# Reshaping a nanobody against MppR, one trial at a time

The target is MppR, an enduracididine biosynthesis enzyme from Aneurinibacillus; the chain shown may be one domain of it.

Target sequence: MANLKGFSLPLSPEGKANLLPPPPWHYSGDFMTIEYRADPDAVIALLPDELEPADDPGAVNLIFADWQSCSENGREITEPYYSQYKEVMFYVGAKYKGKPVCRCVYIWVDKDYAMLRGLVQGFPKKLGEVWMTRPTTVGKAGMRLEPGGIFAGTLSAGGRRLVDAKVTLKEITQNGPTVSDPPLHNSRHLPGIDGTEPAIYELVTFSGTDKEIGPIWYGDAEITLFDSPFDELKALEPKEMLGSYYHSFGYTFAGGKVLEQHKV

Starting nanobody: QVKLEESGGGLVQAGGSLRLSCAASGSTSDLDNIGWFRQAPGKEREFVADILGFSGNTYYADSVKGRFTIYRDNYKNTVYLQMNSLKPEDTAVYYCNAFIGYLGEDYWGQGTQVTVSS

Structure prediction before any mutation:
């Protein structure tokens, strides 16, 4: 009997076709995080029943990340397509059994393997085109990590611009972003093949190990969220800007946990 | 496995102060947060304060903001709750709690009694 192999689809006789290798997965990247307040009712409307509103219920973190990732043996580092991807995330705060948590409510990535990996982790990923200003140290096009340095991010999906963001750096700080800092509480959801009941519907959590953070730059930010018939981002438009952060971050994903099953 | 050991509870008059300690031992390198809950007689456990393992950011229940301070000694794996301006409403058993996210597991201490007299 043929034995098809792989951690993920496609399965194949040698296991080489799978889109996603098994964890652990290691990550290193640059983060541009913008904190702001949206309409609290719009944020609360995005929470599943098991999560309560945060104490600051309208607070949002918008994050652009430029990642390198790899599996345990690191082979993807020498195949950059399978290592390098960009990501745009919207995080909101919540509470679970009284404790502060965070939840990713909207997210785009620019690679298929990153999207599948996110779905395993309960990130509601869609494919998008993400661009970010890169810090460099030479040349007139080089943007430096310094007071007054300007870094931008853009997201488009389905031929439509969804997000413009710009950060102007001011100073190094010891304090990072707060909305996305508590333990992550996402949902994994997979519709049933007949279109009626979900085949998977569960609240999940995970956290990173081996965490590292570089110097944190604090700054001002501007963002624009655009209308789309295929997204609801305007409901989260800023009412109050709180600031921004730019830093490197790395961690390892070694697994997660199902907290609750929906429908037994 | 994480073990949590609380100390520092006792009897104090209203307006007074206490400092609770929670010593964590075992597999502590992956704690995502550690903090305090409390339970008064006939009531559910309620969140008091939390400190995140990596960032050090702190969170407080509204009822204790400005009066309680949570902080941590990284070398000792010990978390402290400084409780100032204590009120009779703060009377409860205080439980240390820790969480490991990739395991989805909460760990609890045995509790320490805090009694605030009028």
């Amino acid at each position: 009997m043929a034995n098809l192999k792989g951690f993920s689809l496609p399965l194949s006789p040698e296991g080489k076709a799978n889109l996603l290798p098994p964890p652990p997965w290691h990550y290193s990247g640059d983060f541009m995080t913008i904190e702001y307040r949206a309409d609290p009712d719009a944020v609360i409307a995005l929470l599943p029943d098991e999560l309560e509103p945060a104490d600051d219920p309208g607070a949002v973190n918008l994050i652009f990340a430029d990642w390198q990732s790899c599996s345990e043996n690191g082979r993807e580092i020498t195949e950059p397509y399978y290592s390098q991807y960009k990501e745009v995330m919207f995080y909101v705060g919540a509470k679970y059994k009284g404790k502060p948590v965070c939840r990713c409510v909207y997210i785009w990535v620019d690679k298929d393997y990153a999207m599948l990996r996110g779905l395993v982790q309960g990130f509601p990923k869609k494919l998008g085109e993400v661009w970010m200003t890169r810090p460099t140290t030479v040349g007139k096009a080089g943007m430096r990590l310094e007071p007054g340095g300007i870094f931008a991010g853009t997201l488009s999906a389905g031929g439509r611009r969804l997000v413009d963001a710009k950060v102007t750096l001011k100073e190094i700080t010891q304090n990072g972003p707060t909305v996305s800092d508590p333990p992550l509480h996402n949902s994994r959801h997979l519709p049933g093949i007949d279109g009626t009941e979900p085949a998977i519907y569960e609240l999940v959590t995970f956290s990173g190990t081996d965490k590292e953070i570089g110097p944190i730059w604090y700054g001002d930010a501007e963002i624009t969220l655009f209308d789309s018939p295929f997204d609801e981002l305007k409901a989260l438009e800023p009412k109050e800007m709180l600031g921004s952060y730019y830093h490197s971050f790395g961690y390892t994903f070694a697994g997660g946990k199902v907290l609750e099953q929906h429908k037994v | 496995q994480v073990k949590l050991e609380e100390s520092g509870g006792g009897l104090v008059q209203a307006g007074g102060s206490l400092r609770l300690s929670c010593a964590a031992s075992g597999s502590t390198s992956d704690l995502d947060n550690i903090g305090w809950f409390r339970q008064a007689p006939g009531k559910e456990r309620e969140f008091v304060a939390d400190i995140l393992g990596f960032s050090g950011n702190t969170y407080y229940a509204d009822s204790v903001k400005g009066r309680f301070t949570i902080y941590r000694d990284n070398y000792k794996n010990t978390v402290y709750l400084q409780m100032n301006s204590l009120k009779p409403e703060d009377t409860a058993v205080y439980y240390c709690n820790a969480f490991i996210g990739y395991l989805g597991e909460d760990y609890w201490g045995q509790g320490t009694q805090v009694t605030v007299s009028s």

Every structure here, and every verdict on binding, came from a structure prediction model's view of the interface; nothing was measured in the lab. Residues are numbered sequentially along each chain, not by an antibody scheme.

## Trial 1: leucine 52 to phenylalanine, asparagine 57 to isoleucine, leucine 103 to glutamate

The first two replacements fell in the binder's second CDR, where Leu52 packed against the target's Asp181 and Asn57 hydrogen-bonded to the same aspartate. The third was in CDR3, where Leu103 came only marginally near the target's Lys257.

The affinity predicted for the triple replacement trailed that of the starting design by a wide margin, so the start remained the baseline. The model could not place this variant with confidence, which leaves no new contacts to read. One plausible contributor is Ile57, whose hydrocarbon side chain cannot hydrogen-bond to Asp181, but the three changes cannot be separated.

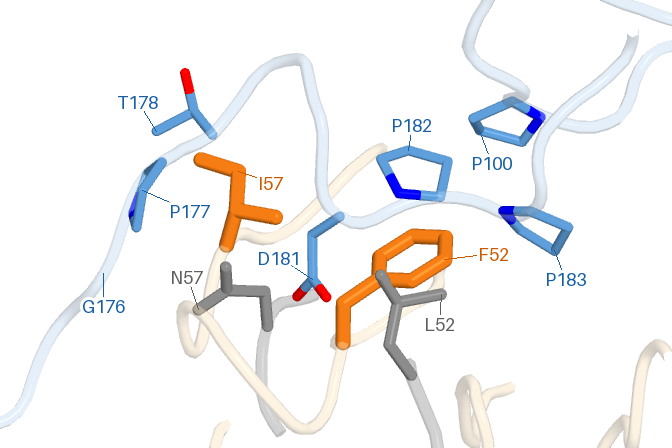
Close-up of leucine 52 to phenylalanine and asparagine 57 to isoleucine, with the old side chains in gray, the new ones in orange, and the target's Pro100, Gly176, Pro177, Thr178, Asp181, Pro182 and Pro183 in blue. In every panel, a dashed line is a polar contact in that particular model; the text goes by what most predictions agree on, which may be fewer bonds.

## Trial 2: glycine 104 to tyrosine, aspartate 106 to alanine

Both positions lie in CDR3. Gly104 sat at the edge of contact with the target's Thr205 and Lys257, while Asp106 formed a salt bridge with the target's Lys99.

Once both replacements were made, the modelled interaction with the target was severely undermined, and the baseline stood. Again the variant had no reliable placement. Alanine has no charge with which to hold Lys99, which may have contributed, though the bulky tyrosine arrived at the same time.

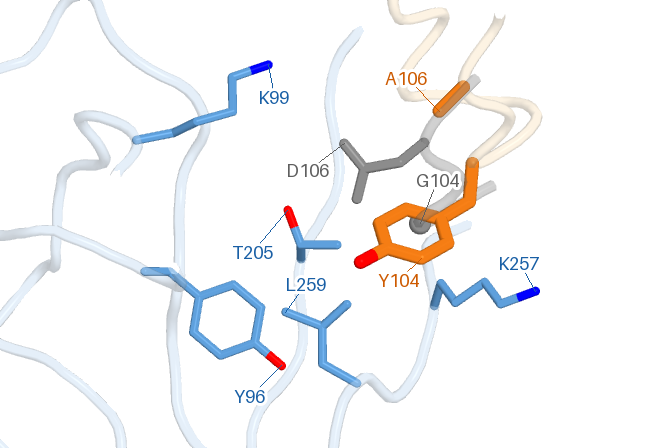
Close-up of glycine 104 to tyrosine and aspartate 106 to alanine, with the target's Tyr96, Lys99, Thr205, Lys257 and Leu259.

## Trial 3: asparagine 57 to glutamate, asparagine 97 to proline

In the baseline, the binder's Asn57 hydrogen-bonded to the target's Asp181, and Asn97, in CDR3, hydrogen-bonded to the target's Lys99.

This pair of replacements was predicted to weaken binding to the target greatly, and neither was kept. The model offered no trustworthy arrangement for the interface. Glutamate would bring a negative charge toward Asp181, which is also negative, and proline's side chain cannot replace asparagine's hydrogen bond. Either could have hurt; the trial does not say which did.

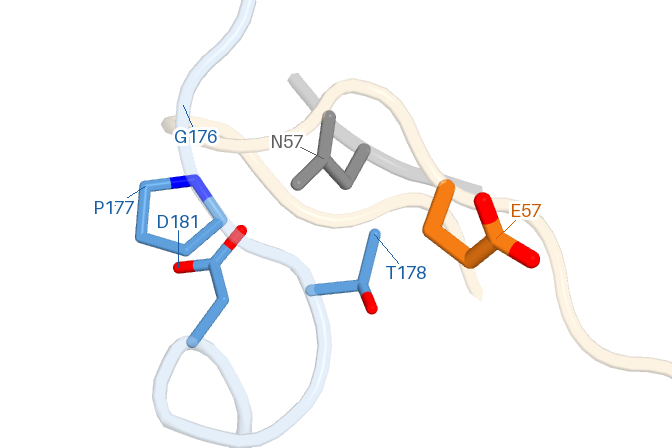
Close-up of asparagine 57 to glutamate, with the target's Gly176, Pro177, Thr178 and Asp181.

## Trial 4: asparagine 33 to lysine, phenylalanine 99 to leucine

Asn33, in CDR1, was another of the binder's hydrogen-bonding partners for the target's Lys99. Phe99, in CDR3, packed against the target's Pro183.

The affinity computed for this double replacement fell far short of the baseline's, and the baseline did not change. With no dependable pose, the new contacts are unknown. A lysine at position 33 would probably face Lys99 with like charge, while leucine would give up the aromatic ring near Pro183.

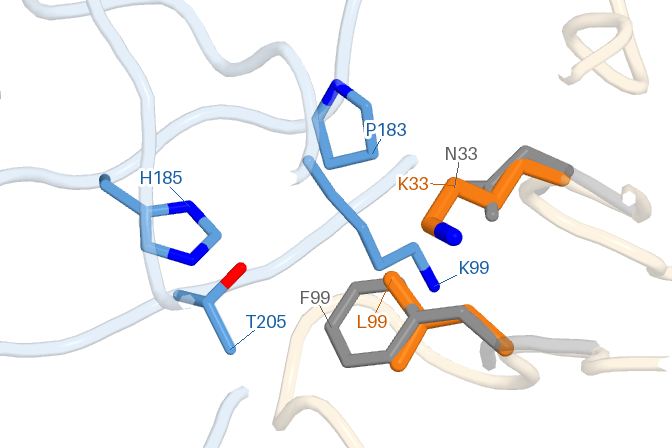
Close-up of phenylalanine 99 to leucine and asparagine 33 to lysine, laid onto the earlier design's pose, with the target's Lys99, Pro183, His185 and Thr205.

## Trial 5: aspartate 32 to serine, serine 55 to threonine, glycine 101 to tyrosine

The binder's Asp32, in CDR1, hydrogen-bonded to the target's Ser207 and made a salt bridge with its Lys211. Ser55, in CDR2, hydrogen-bonded to Asp181. Gly101, in CDR3, lay just within reach of the target's Thr205, Phe206 and Ser207.

Once these three replacements were made, the interaction was predicted to be badly undermined, so all three were dropped. The variant's pose was too uncertain to interpret. Serine cannot supply the charge that aspartate offered Lys211, a possible part of the loss, but the trial isolates nothing.

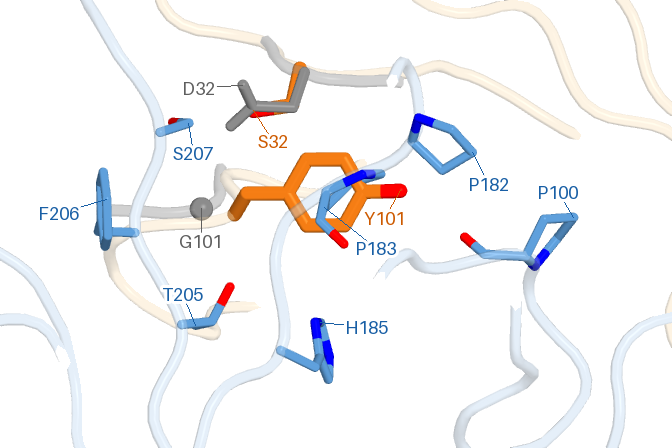
Close-up of glycine 101 to tyrosine and aspartate 32 to serine, laid onto the earlier design's pose, with the target's Pro100, Pro182, Pro183, His185, Thr205, Phe206 and Ser207.

## Trial 6: leucine 52 to methionine

This single replacement returned to CDR2, where the binder's Leu52 still packed against the target's Asp181.

Methionine 52 was predicted to strengthen binding to the target, and it was carried forward into a new baseline. Met52 kept the packing on Asp181 and added Pro182 beside it. The likely reason is reach: methionine's side chain is longer than leucine's and flexible enough to cover more of this loop.

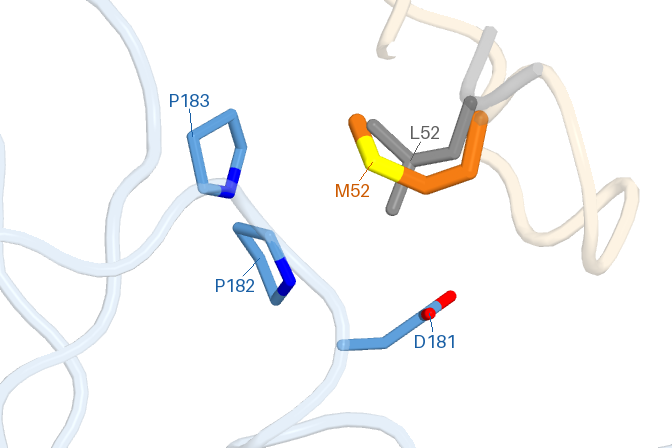
Close-up of leucine 52 to methionine, with the target's Asp181, Pro182 and Pro183.

## Trial 7: methionine 52 to valine

The same position was changed again, this time from the new methionine, which packed against the target's Asp181 and Pro182.

The affinity predicted with valine 52 trailed that of the baseline by a large margin, so methionine stayed. Val52 touched Asp181 but no longer Pro182. Elsewhere, the binder's Tyr59 gained a hydrogen bond to Asp181, while Asn33 lost its bond to Lys99. Valine is probably too short to span the surface that methionine covered.

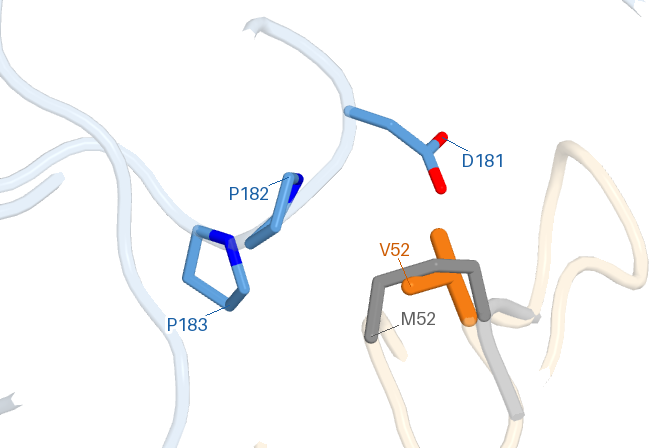
Close-up of methionine 52 to valine, with the target's Asp181, Pro182 and Pro183.

## Trial 8: tyrosine 102 to threonine, leucine 103 to glutamate

These neighbors sit in CDR3. The backbone of the binder's Tyr102 hydrogen-bonded to the target's Ser207, and its side chain packed against Thr209. Leu103 made only slight contact with Lys257.

Once the pair was replaced, the interaction was predicted to be strengthened, and both changes joined the baseline. Thr102 now packed against Ser207, and Glu103 remained at the fringe of Lys257. A negative charge near that lysine may help, but the contact is slight and the benefit cannot be assigned to either residue.

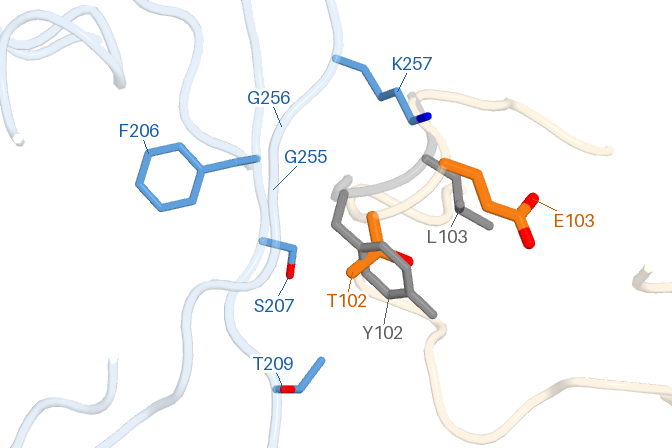
Close-up of tyrosine 102 to threonine and leucine 103 to glutamate, with the target's Phe206, Ser207, Thr209, Gly255, Gly256 and Lys257.

## Trial 9: isoleucine 34 to valine, glycine 53 to threonine, isoleucine 100 to lysine

One replacement was made in each CDR. None of the three original residues held a steady contact with the target.

Together they were predicted to strengthen binding, and all three were carried forward. Yet Val34, Thr53 and Lys100 made no steady contact either. The contacts do not explain this gain, and the trial does not show which replacement mattered.

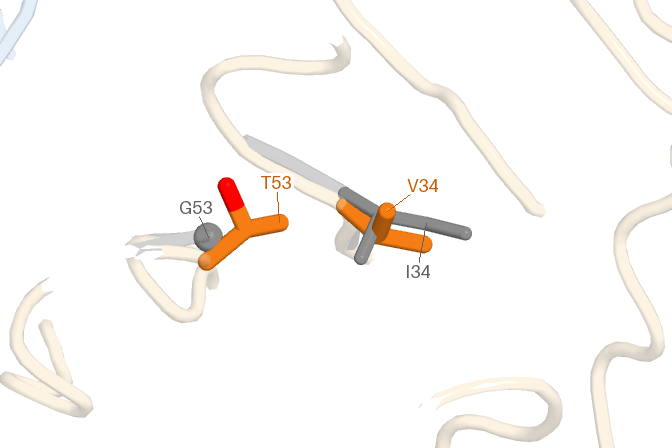
Close-up of isoleucine 34 to valine and glycine 53 to threonine, with no target residue close enough to be drawn.

## Trial 10: asparagine 33 to valine, serine 55 to asparagine

In the current baseline, the binder's Asn33 hydrogen-bonded to Lys99. Ser55 hydrogen-bonded to Asp181 and, through its backbone, to the target's Asn175.

The affinity predicted for this pair was far below the baseline's, and neither was adopted. Val33 packed against Pro183, and Asn55 kept only the Asp181 bond. Tyr59 gained a hydrogen bond to Asp181 but lost its packing on Pro100, and Asn57 lost a bond to Asn175. Valine's inability to hydrogen-bond to Lys99 is one likely cost.

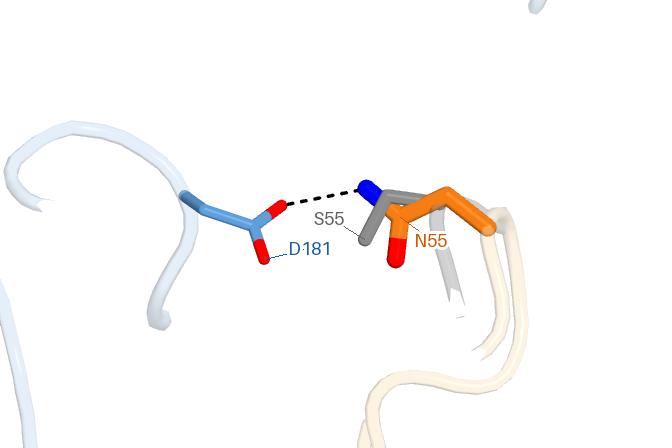
Close-up of serine 55 to asparagine, with the target's Asp181.

## Trial 11: phenylalanine 99 to tyrosine, threonine 102 to tyrosine

The binder's Phe99 packed against the target's Pro183. Thr102 lay at the margin of Ser207, Thr209 and Lys257.

Once both tyrosines were in place, the predicted interaction was undermined, though less drastically than in the trial before, and the baseline held. Tyr99 kept Pro183 and added a hydrogen bond to Thr205; Tyr102 packed against Ala254, its backbone hydrogen-bonding to Ser207. More contacts appeared, so the contact picture does not account for the loss.

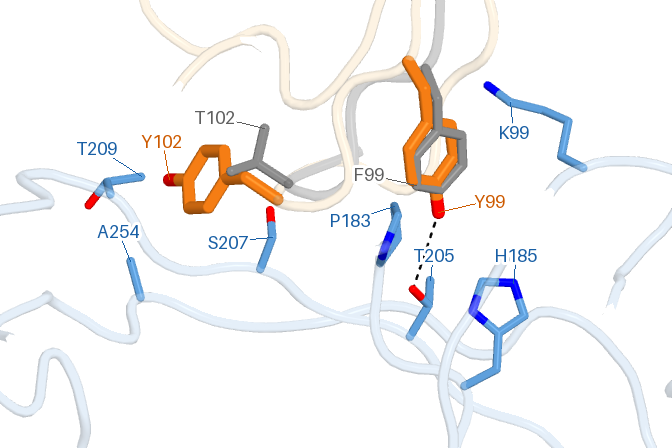
Close-up of threonine 102 to tyrosine and phenylalanine 99 to tyrosine, with the target's Lys99, Pro183, His185, Thr205, Ser207, Thr209 and Ala254.

## Trial 12: methionine 52 to leucine, phenylalanine 54 to glutamate

Met52 now packed against Asp181, Pro182 and Pro183. Its CDR2 neighbor Phe54 packed against the target's Lys211, Glu212, Ile213 and Phe249.

The two replacements were predicted to weaken binding severely, and the baseline was retained. Leu52 lost Pro183, Glu54 kept only Lys211, and Asn57 lost its bond to Asn175. A charged glutamate is a poor substitute for an aromatic ring beside Ile213 and Phe249, which probably contributed.

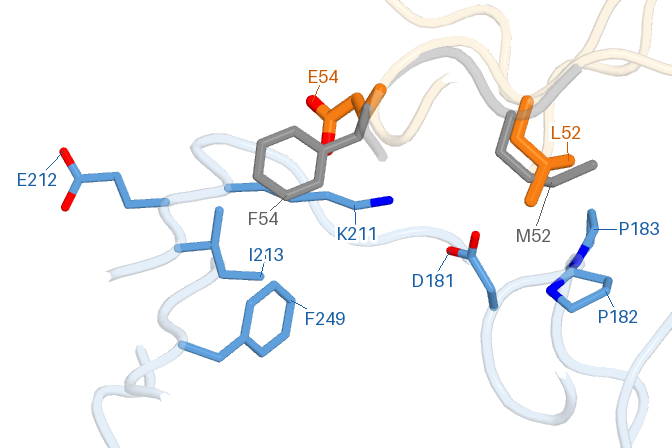
Close-up of phenylalanine 54 to glutamate and methionine 52 to leucine, with the target's Asp181, Pro182, Pro183, Lys211, Glu212, Ile213 and Phe249.

## Trial 13: asparagine 33 to aspartate, serine 55 to proline, threonine 102 to arginine

Asn33 held Lys99 by a hydrogen bond, Ser55 bonded to Asn175 and Asp181, and Thr102 sat loosely near Ser207, Thr209 and Lys257.

The affinity predicted for this combination trailed the baseline's by a wide margin, so none of it was kept. Asp33 did form a salt bridge with Lys99, and Arg102 packed against Thr209. But Pro55 lost both hydrogen bonds, leaving a glancing contact with Asp181, and Asn57 again lost Asn175. Proline lacks serine's hydroxyl, a likely part of the damage.

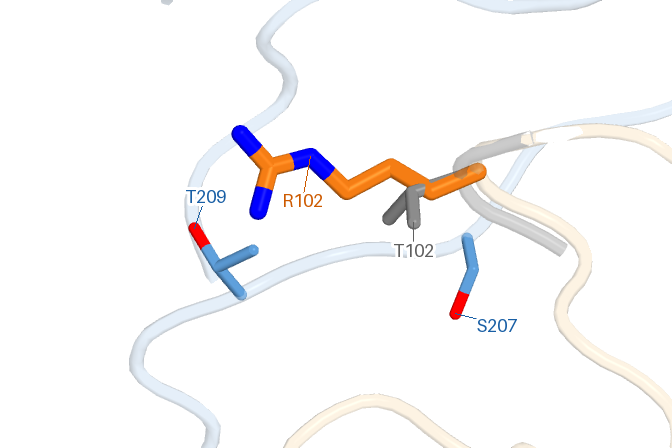
Close-up of threonine 102 to arginine, with the target's Ser207 and Thr209.

## Trial 14: asparagine 97 to aspartate, glutamate 103 to tryptophan

The binder's Asn97 hydrogen-bonded to Lys99, and Glu103 lay at the edge of Lys257.

Once both were replaced, the interaction was predicted to be undermined, and the baseline stayed put. Asp97 made a salt bridge with Lys99, while Trp103 packed against Gly255 and paired with it backbone to backbone. Asp32 gained packing on Ser207, and Phe99 on Thr205. Against that, Met52 lost Asp181, Phe54 lost Phe249 and Asn57 lost Asn175. The bulky tryptophan may have shifted the binder, at the expense of CDR2.

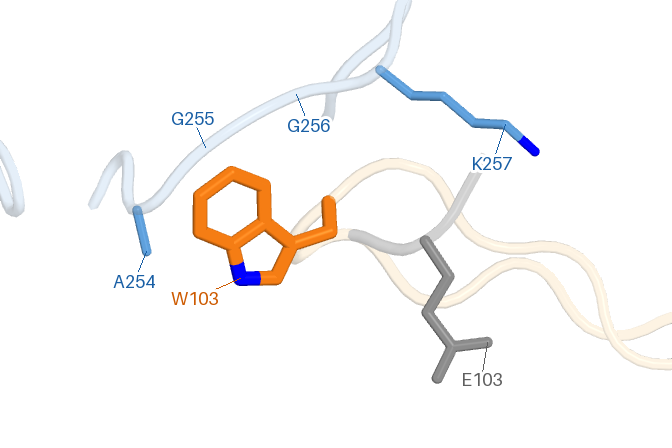
Close-up of glutamate 103 to tryptophan, with the target's Ala254, Gly255, Gly256 and Lys257.

## Trial 15: glycine 104 to asparagine

The binder's Gly104 lay close to the target's Thr205, Lys257 and Leu259 without firm contact.

This replacement alone was predicted to weaken binding greatly, and glycine was kept. Asn104 packed against Lys257, but Met52 lost Pro182 and Asn57 lost Asn175. There is probably little room here for any side chain larger than glycine's hydrogen.

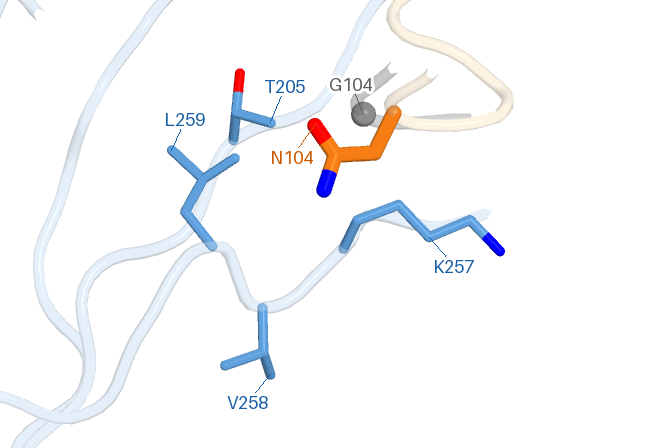
Close-up of glycine 104 to asparagine, with the target's Thr205, Lys257, Val258 and Leu259.

## Trial 16: tyrosine 59 to lysine

The binder's Tyr59, in CDR2, packed against the target's Pro100 and Pro182, and its side chain hydrogen-bonded to the backbone of Thr178.

The affinity predicted with lysine 59 trailed that of the baseline, which therefore remained unchanged. Lys59 still packed on both prolines but lost the bond to Thr178. Phe99 gained His185 and Thr205, whereas Phe47 lost Gly98 and Lys99, and Asn57 lost Asn175. Lysine has no aromatic ring to lay against the prolines, a likely reason for the decline.

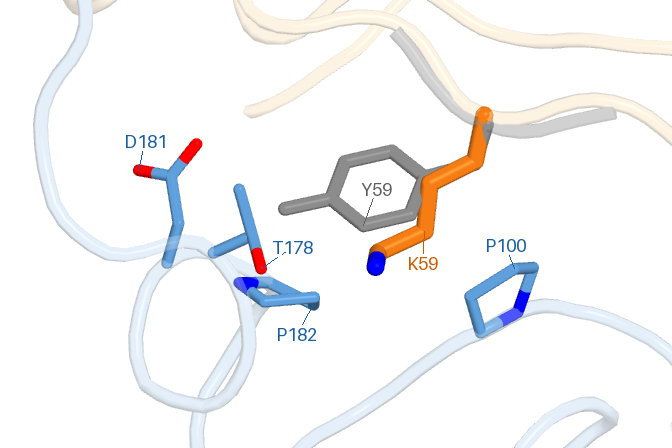
Close-up of tyrosine 59 to lysine, with the target's Pro100, Thr178, Asp181 and Pro182.

## The overall best design

The best design was the baseline set in trial 9. It carries methionine 52, threonine 102, glutamate 103, valine 34, threonine 53 and lysine 100, and is predicted to bind far better than the start.

Final nanobody: QVKLEESGGGLVQAGGSLRLSCAASGSTSDLDNVGWFRQAPGKEREFVADIMTFSGNTYYADSVKGRFTIYRDNYKNTVYLQMNSLKPEDTAVYYCNAFKGTEGEDYWGQGTQVTVSS

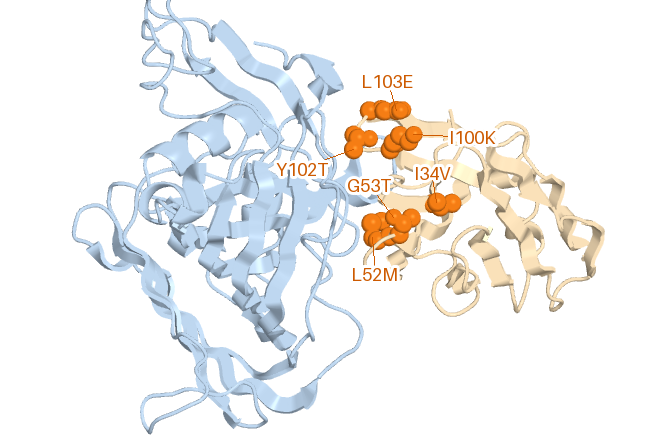
The whole final complex, with the target in pale blue, the binder in pale orange, and the side chains that differ from the start as orange spheres.

## What this target wants from a binder

The predictions favor three anchoring regions. At Lys99, the binder needs polar or negative partners: Asn33, Asn97 and Asp106. Lysine or valine at 33 did badly in combinations. Aspartate at 33 or 97 gained a salt bridge, but also only in losing combinations, so its own value is open.

Around Asp181 and its neighboring prolines, position 52 favors a long, flexible, nonpolar side chain: methionine outperformed both leucine and valine in single replacements. Tyr59 should stay aromatic. Ser55 and Asn57 supply hydrogen bonds; every alternative tried there lost, though always alongside other changes. An added negative charge facing Asp181 is best avoided.

By Ile213 and Phe249, Phe54 provides an aromatic surface, and glutamate looks unsuitable, with the caveat that Met52 changed too. Phe99 likewise lost ground as leucine or tyrosine, never alone.

In CDR3, glycine 104 should remain small, as the asparagine trial showed in isolation. Threonine 102 with glutamate 103 was favored as a pair, while larger residues at either position lost in company. Finally, valine 34, threonine 53 and lysine 100 helped together without touching the target, a reminder that contacts alone do not explain every prediction.